Target, the transcription and mRNA export factor ENY2 from Platyhelminthes: MTAQREEVRRRLNDLLTRTGERDKIRAKVEESLKKSNWEEKMKVCCREYIKEKGVDNVSIDDIIMGVTTAARNAVSKEIKAETLQRLTLFMEKHNIDVE

Starting binder, an 80-residue minibinder: MSEKEKEKAKLALRVFGGDGNGEPDDAATLYKKYKKKAEKILKKLKKNPGSEKIAKKALKALAKAIKDLVYATMEEDVDQ

This is the structural model for those sequences.
């Protein structure tokens, strides 16, 4: 990572934290997850995976890797696009650019 | 999206996905913390296979670890 890129990362991190924008965007993502019942869907996925493999034959890594695709796909494309749009606009507003 | 725009988007999502403490691997550190807690609870489930209470705790911990992974890996969606 170049020195300029690291400075941009630090500045963006500080601004997202101090302005509360990270928390605001995360709250919107969590709202989307709640509307789609994401957490319950993931608990069901994990329960079925553990049941299929047997609790004595499974590791945390196995469970996480087994459900990651479903977990990522269960996050709406709309909220992913909105998140990126808000981050991009936030960077423009604060004159943050990567050379 | 241009390559410059993609790199900017990836940086923004990587920073967004972290916990805000400023370390480059912060999302990975949080994931590791939740994974470690979930492993402890899974061990209890293995010792108490019929306990619905322990099973509920384990599933909650697993879902949280998976959520942290989703946040930490959002930058990968830019290349999709």
């Amino acid at each position: 990572m170049t020195a300029q890129r690291e400075e941009v990362r630090r500045r963006l991190n500080d601004l997202l934290t101090r302005t509360g924008e990270r928390d605001k965007i995360r709250a919107k993502v969590e709202e989307s997850l709640k509307k789609s019942n994401w957490e319950e869907k993931m608990k069901v996925c994990c329960r079925e995976y553990i049941k299929e493999k047997g609790v004595d034959n499974v590791s945390i890594d196995d469970i996480i890797m087994g459900v990651t695709t479903a977990a990522r796909n269960a996050v709406s494309k709309e909220i992913k696009a909105e998140t990126l749009q808000r981050l991009t606009l936030f960077m423009e507003k604060h004159n943050i650019d990567v050379e | 999206m241009s390559e410059k725009e993609k790199e900017k988007a990836k940086l923004a999502l990587r920073v967004f996905g972290g916990d805000g403490n400023g370390e480059p691997d912060d999302a990975a550190t949080l994931y590791k913390k939740y994974k470690k807690k979930a492993e402890k609870i899974l061990k209890k489930l293995k010792k108490n296979p019929g306990s619905e209470k322990i099973a509920k705790k384990a599933l909650k911990a697993l879902a949280k670890a998976i959520k942290d992974l989703v946040y930490a890996t959002m930058e990968e969606d830019v290349d999709q």

The site is mostly helical. Binder helix 1 lies against target Arg9, Arg22, Arg26, Leu84 and Leu87, helix 2 follows target Val55 to Ile64, and helix 3 runs from target Arg47 past Trp38 to Arg72. Every structure and outcome here is a model's prediction, not an experimental result.

Problem: Binder Thr73 hydrogen-bonds to target Arg72 through both backbone and side chain. Does Thr73Gln make the binder stick better?

Solution: No, predicted binding stays roughly where it was. Gln73 only grazes target Thr68 and Arg72, suggesting that the lost bonds contribute little. A swap that ties is not carried forward.

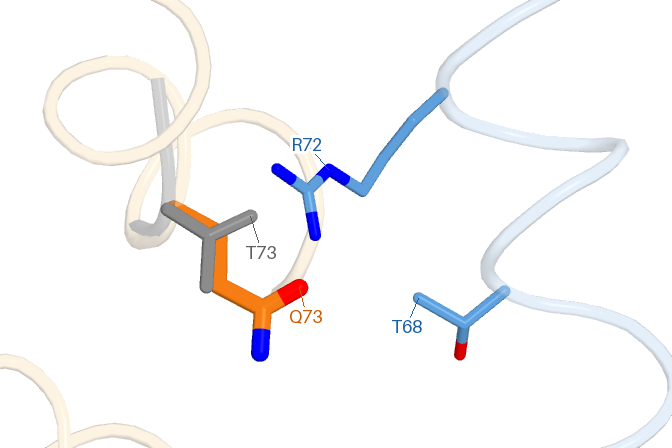
Thr73Gln beside target Thr68 and Arg72, with the old side chain gray, the new one orange and target residues blue. The close-ups each come from a single predicted structure, whose polar contacts are dashed; a bond that most other predictions lack is treated as absent in the text.

Problem: Binder Glu76 forms a salt bridge with target Arg72. Does Glu76Asp weaken or strengthen the grip?

Solution: Neither, the modelled grip is essentially unchanged. The shorter aspartate hardly reaches Arg72, while binder Lys8 gains contact with target Val98. Binder Asp77 also pairs with that arginine, perhaps making this bridge dispensable.

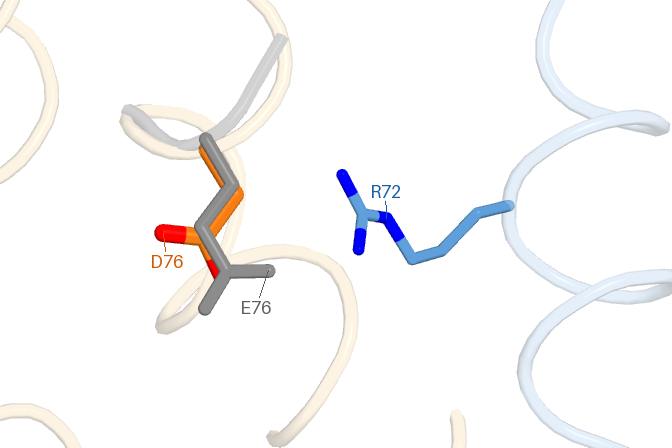
Glu76Asp beside target Arg72.

Problem: Binder Lys60 merely brushes target Glu39 and Lys43. With Lys60Gln, does the binder hold on any differently?

Solution: Not really, as computed. Gln60 is just as peripheral, so charge here probably matters little. Elsewhere, binder Lys8 meets target Val98, and binder Lys46 loses its hydrogen bond to the target Val58 backbone.

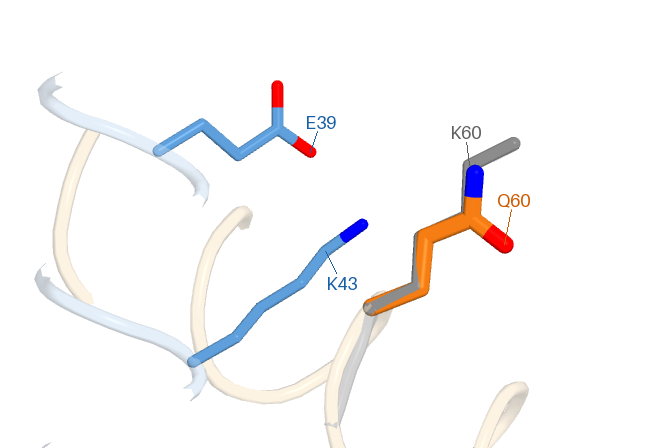
Lys60Gln near target Glu39 and Lys43.

Problem: Binder Pro24, in a loop, rests against target Arg9. Which way does Pro24Glu shift affinity?

Solution: Neither way, predicted affinity is unchanged. Glu24 keeps the contact and adds a salt bridge to Arg9. The cost of drawing charged groups out of water may cancel their attraction.

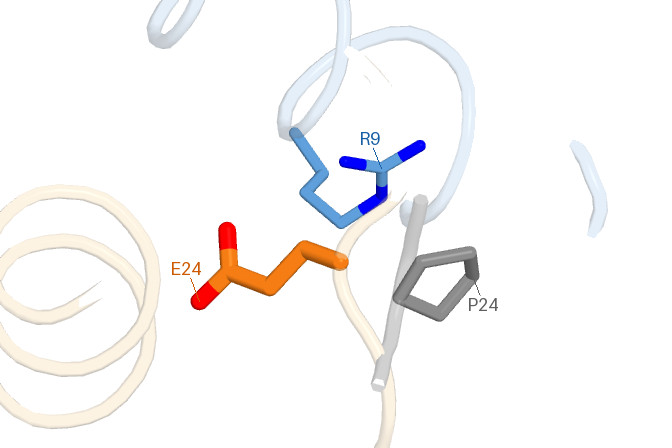
Pro24Glu with target Arg9.

Problem: Binder Glu39, on helix 2, lies against target Ile60. Does Glu39Met bind better or worse than the best design so far?

Solution: Neither, computed binding looks about equal. Met39 still touches Ile60, and binder Glu76 adds packing against target Arg72. Methionine suits a nonpolar neighbour, but glutamate's carbon stem may already do the job.

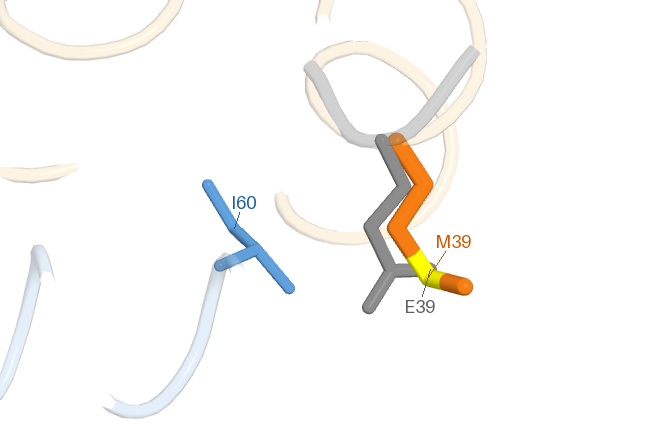
Glu39Met beside target Ile60.

Problem: Binder Ala38 also touches target Ile60. With Ala38Ile, is binding tightened or loosened?

Solution: Seemingly neither, in the model. Ile38 reaches target Ile64 as well, and binder Leu11 and Lys46 pick up target Val98 and Asp56 respectively. Losses may offset this: binder Leu42 leaves target Ser59, and Lys46 gives up its bond to the target Val58 backbone.

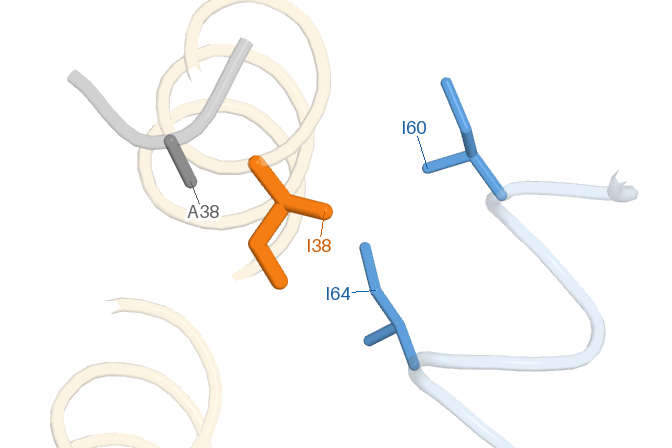
Ala38Ile with target Ile60 and Ile64, the old binder overlaid on the new pose.

Problem: Binder Asp68, on helix 3, has no lasting contact with the target. Does Asp68Tyr make the binder stick better?

Solution: Yes, it improves predicted binding, giving the new best design so far, and Tyr68 is carried forward. The tyrosine makes no lasting contact either. Target Arg26 now hydrogen-bonds to the binder backbone at Asp25 instead of Gly17 and Gly18, and binder Lys35 leaves target Ile60. Binder Asp25 and Glu39 approach like charges, target Asp23 and Asp61 respectively. These contacts do not readily explain the gain. Aspartate is a poor helix former, so replacing it may steady the binder.

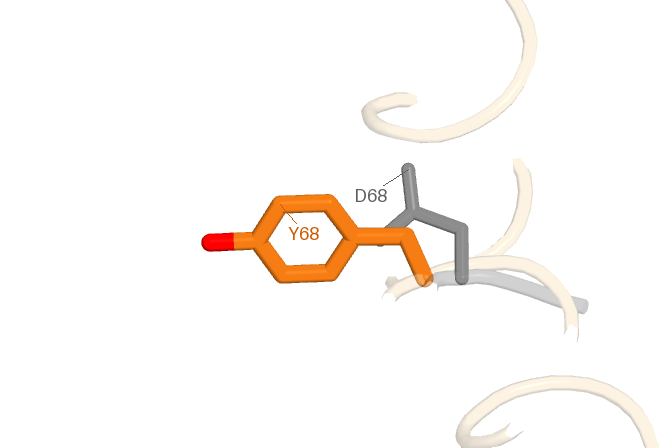
Asp68Tyr, with no target residue near enough to draw.

Problem: Binder Asp19, in a loop, forms a salt bridge with target Arg9. Does Asp19Glu weaken or strengthen the grip?

Solution: Neither, the predicted grip stays much the same. The longer Glu19 loses the bridge and hydrogen-bonds to Arg9 through its backbone, possibly an even trade.

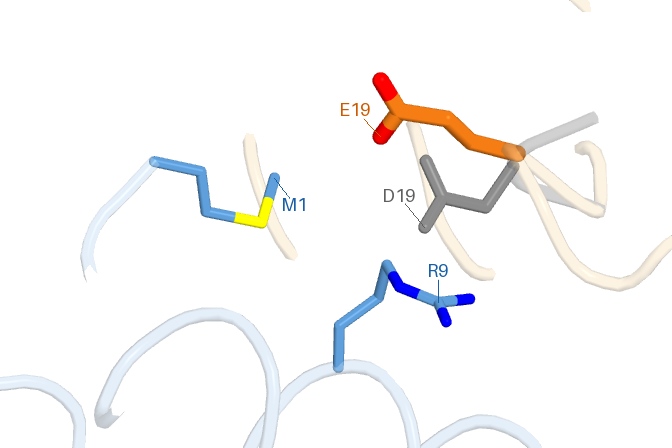
Asp19Glu with target Met1 and Arg9.

Problem: Binder Pro49, in the loop after helix 2, skims target Val55. Does Pro49Asn change the binder's hold?

Solution: Not really, the modelled hold is as before. Asn49 also just skims Val55, so this position probably lies too near the edge to matter much.

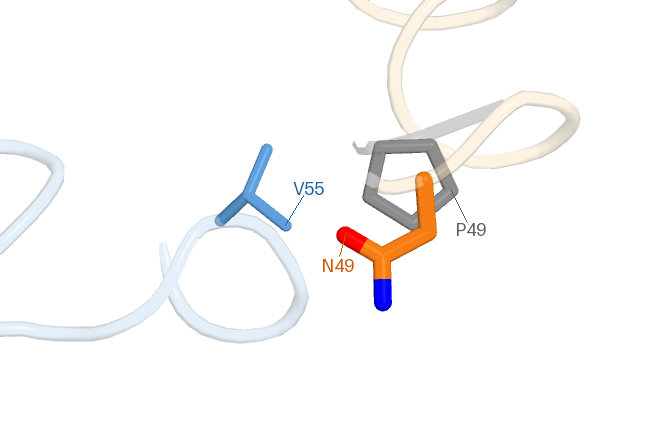
Pro49Asn near target Val55.

Problem: Binder Leu11, on helix 1, sits against target Arg9 and Val98. In which direction does Leu11Ile move affinity?

Solution: In neither, by prediction. Ile11 keeps only Val98, while binder Tyr71 gains target Leu33. Branching closer to the backbone seems tolerated here.

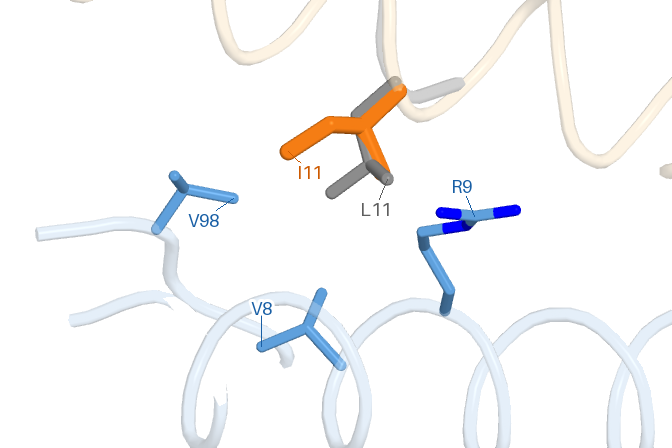
Leu11Ile with target Val8, Arg9 and Val98.

Problem: Binder Ala38 offers its methyl group to target Ile60. Does Ala38Ser leave binding better or worse?

Solution: Neither, the designs are predicted to bind about equally. Ser38 retains the contact, probably because it is nearly as small, and its hydroxyl finds no target partner.

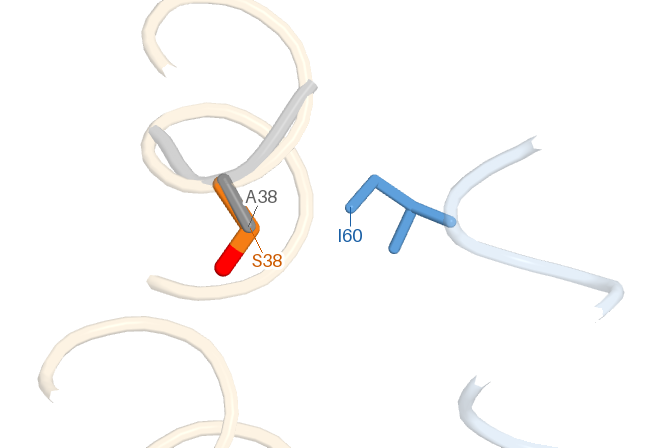
Ala38Ser beside target Ile60.

Problem: Binder Glu39 touches target Ile60 and sits near the like charge of target Asp61. Does Glu39Lys tighten or loosen binding?

Solution: Neither, by the look of the model. Lys39 keeps Ile60 and removes the like-charge pairing. Binder Lys35 gains target Ile60 and Ile64, and binder Tyr71 gains target Leu33, but binder Ala38 and Leu42 lose target Ile60 and Val58 respectively. Since methionine also ties, charge seems unimportant here.

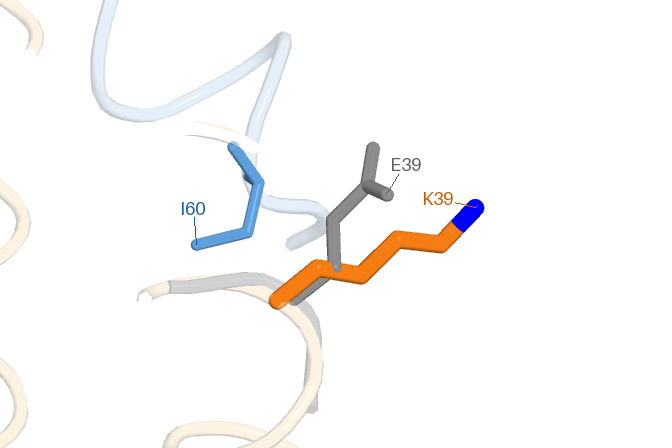
Glu39Lys beside target Ile60.

Problem: Binder Lys35, on helix 2, forms a salt bridge with target Asp61. Does Lys35Ala make the binder stick better?

Solution: No, computed binding stays about level. Ala35 loses the bridge and scarcely reaches target Ile60 and Ile64, while binder Leu42 leaves target Val58. In possible compensation, binder Asp25 pairs with target Arg22, and binder Glu39 no longer crowds Asp61.

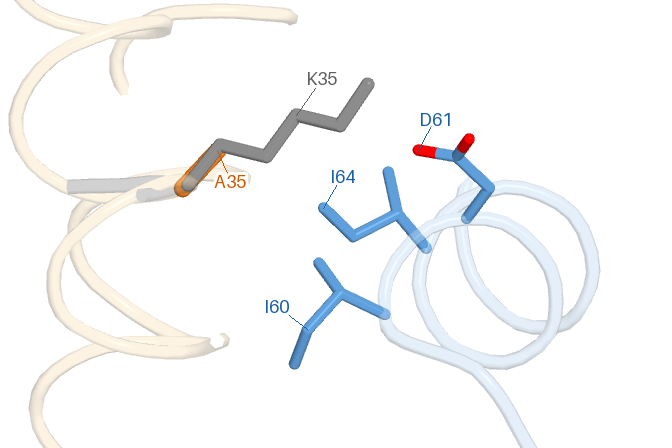
Lys35Ala with target Ile60, Asp61 and Ile64.

Problem: Binder Lys46 leans on target Val55 and hydrogen-bonds to the target Val58 backbone. Does Lys46Gln weaken or strengthen the grip?

Solution: Neither, the expected grip is essentially unchanged. Gln46 keeps the packing and bonds to the backbones of both valines, so a neutral amide apparently serves as well as a charge.

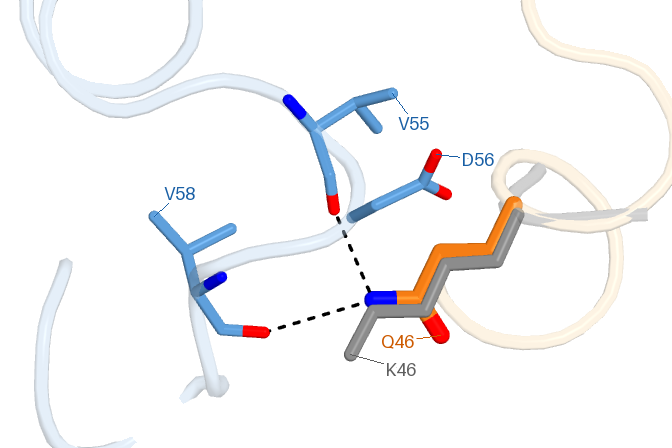
Lys46Gln with target Val55, Asp56 and Val58.

Problem: Binder Tyr71, on helix 3, lies against target Arg26 and Val29 and hydrogen-bonds to target Glu30. Does the Tyr71Glu design hold on any differently?

Solution: Not according to the prediction. Glu71 contacts Arg26 and Glu30, forming a salt bridge with the former but facing a like charge in the latter. Binder Met74 also settles against target Lys80 and Thr83. The gains may balance the repulsion and the lost ring.

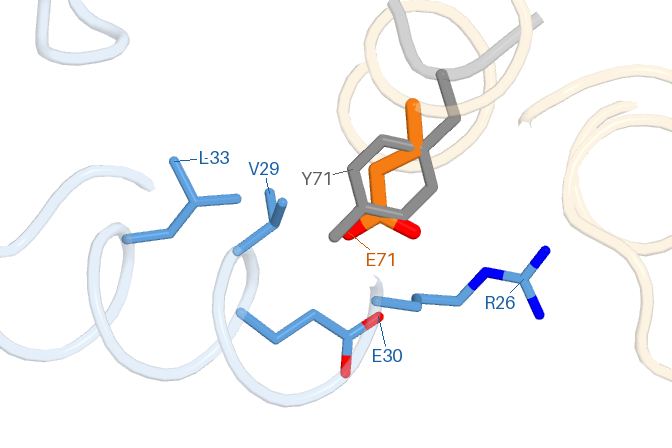
Tyr71Glu with target Arg26, Val29, Glu30 and Leu33.

Problem: Binder Leu59, on helix 3, nestles against target Lys43, Cys46 and Arg47. Which way does Leu59Glu shift affinity?

Solution: Neither way, modelled affinity holds steady. Glu59 loses Cys46 and bridges to Arg47, while binder Lys60 packs against Lys43. Binder Glu52 loses its own bridge to Arg47, so one ion pair probably just replaces another.

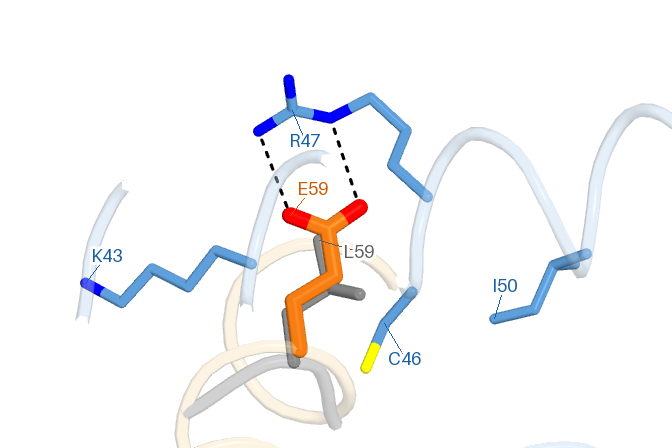
Leu59Glu with target Lys43, Cys46, Arg47 and Ile50.

Problem: Binder Ile66, on helix 3, touches target Trp38 and Val67. Does Ile66Leu bind better or worse than the best design so far?

Solution: Neither, predicted binding looks about equal. Leu66 keeps Val67 and trades Trp38 for target Ile64 and Ala71, while binder Val70 gains target Arg72. This nonpolar patch seems to accept either shape.

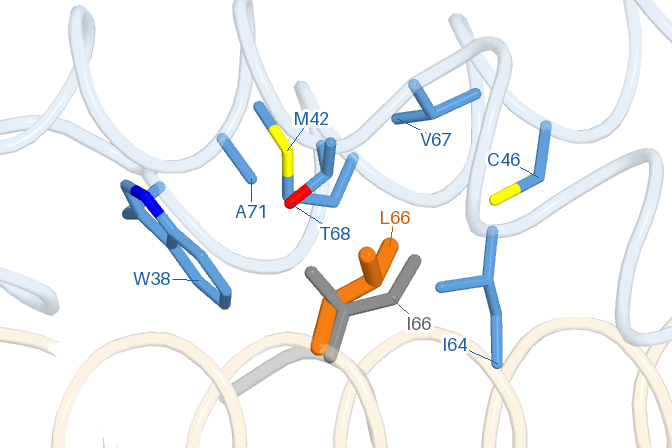
Ile66Leu among target residues including Trp38, Ile64, Val67 and Ala71.

Problem: Binder Lys35 pairs its charge with target Asp61. With Lys35His, is binding tightened or loosened?

Solution: Seemingly neither, as modelled. His35 hydrogen-bonds to Asp61 and rests on target Ile60, and binder Glu39 is no longer close to Asp61. With alanine also tying, the salt bridge appears optional.

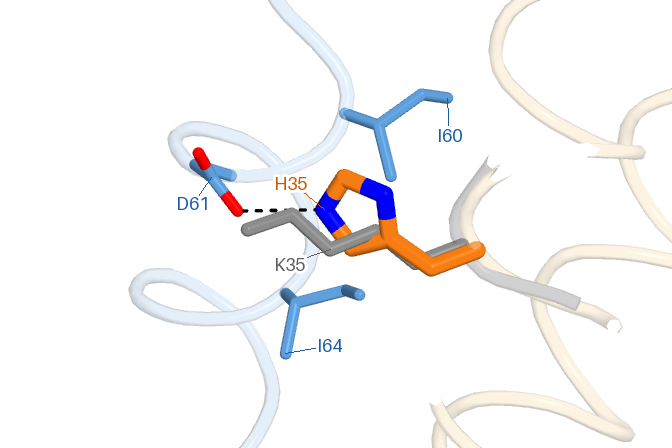
Lys35His with target Ile60, Asp61 and Ile64.

Problem: Binder Gly17, at the end of helix 1, makes only glancing contact with target Arg26. Does Gly17Trp make the binder stick better?

Solution: Yes, predicted binding improves, and the swap is kept. Trp17 packs against target Arg26 and Val29, and its backbone hydrogen-bonds to Arg26. Binder Val70 and Tyr71 gain packing with target Arg72 and Leu33 respectively, while binder Leu42 and Lys67 lose packing with target Val58 and Glu30. The likely reason for the improvement is that a broad indole ring covers arginine and valine surface that glycine leaves open.

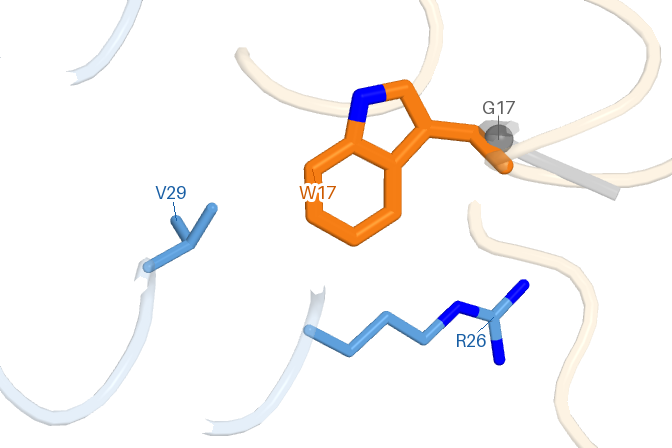
Gly17Trp beside target Arg26 and Val29.

The best design overall carries Asp68Tyr and Gly17Trp: MSEKEKEKAKLALRVFWGDGNGEPDDAATLYKKYKKKAEKILKKLKKNPGSEKIAKKALKALAKAIKYLVYATMEEDVDQ

It is predicted to bind far better than the starting binder, and its interface is modelled with confidence.

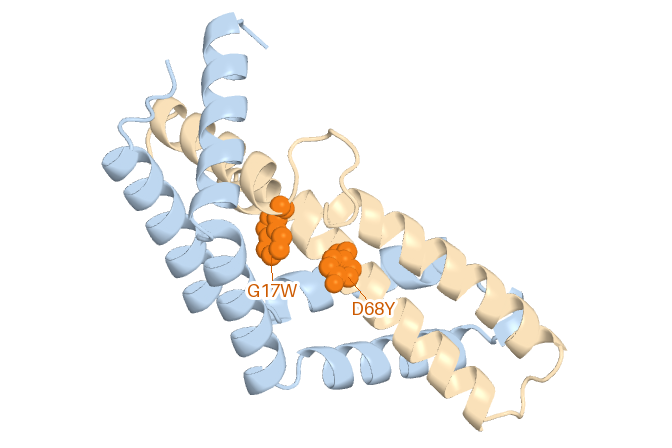
The whole final complex, target pale blue and binder pale orange, with side chains that differ from the start as orange spheres.

The predictions favor a large aromatic side chain at binder position 17, against target Arg26 and Val29, and tyrosine over aspartate at position 68, for reasons the contacts leave unclear.

The rest of the modelled interface is largely nonpolar. Binder Val15 meets target Leu12, and binder Phe16 sits among target Arg22, Ile25, Arg26, Thr83 and Leu87. Binder Leu42 and Leu62 cover target Ile60, while either isoleucine or leucine at binder position 66 suits target Val67. Binder Lys67 and Asp77 supply opposite charges for target Glu30 and for target Arg72 and Lys80 respectively. Apart from position 66, these positions are untested, so their importance is inferred from contacts.

No swap here is predicted to weaken binding, so the thing to avoid is counting on an extra contact alone. New salt bridges from binder positions 24, 59 and 71 bring no predicted gain, and removing those at 19, 35 and 76 brings no predicted loss. The predictions favor keeping the nonpolar core and covering open target surface over fine-tuning these charge pairs.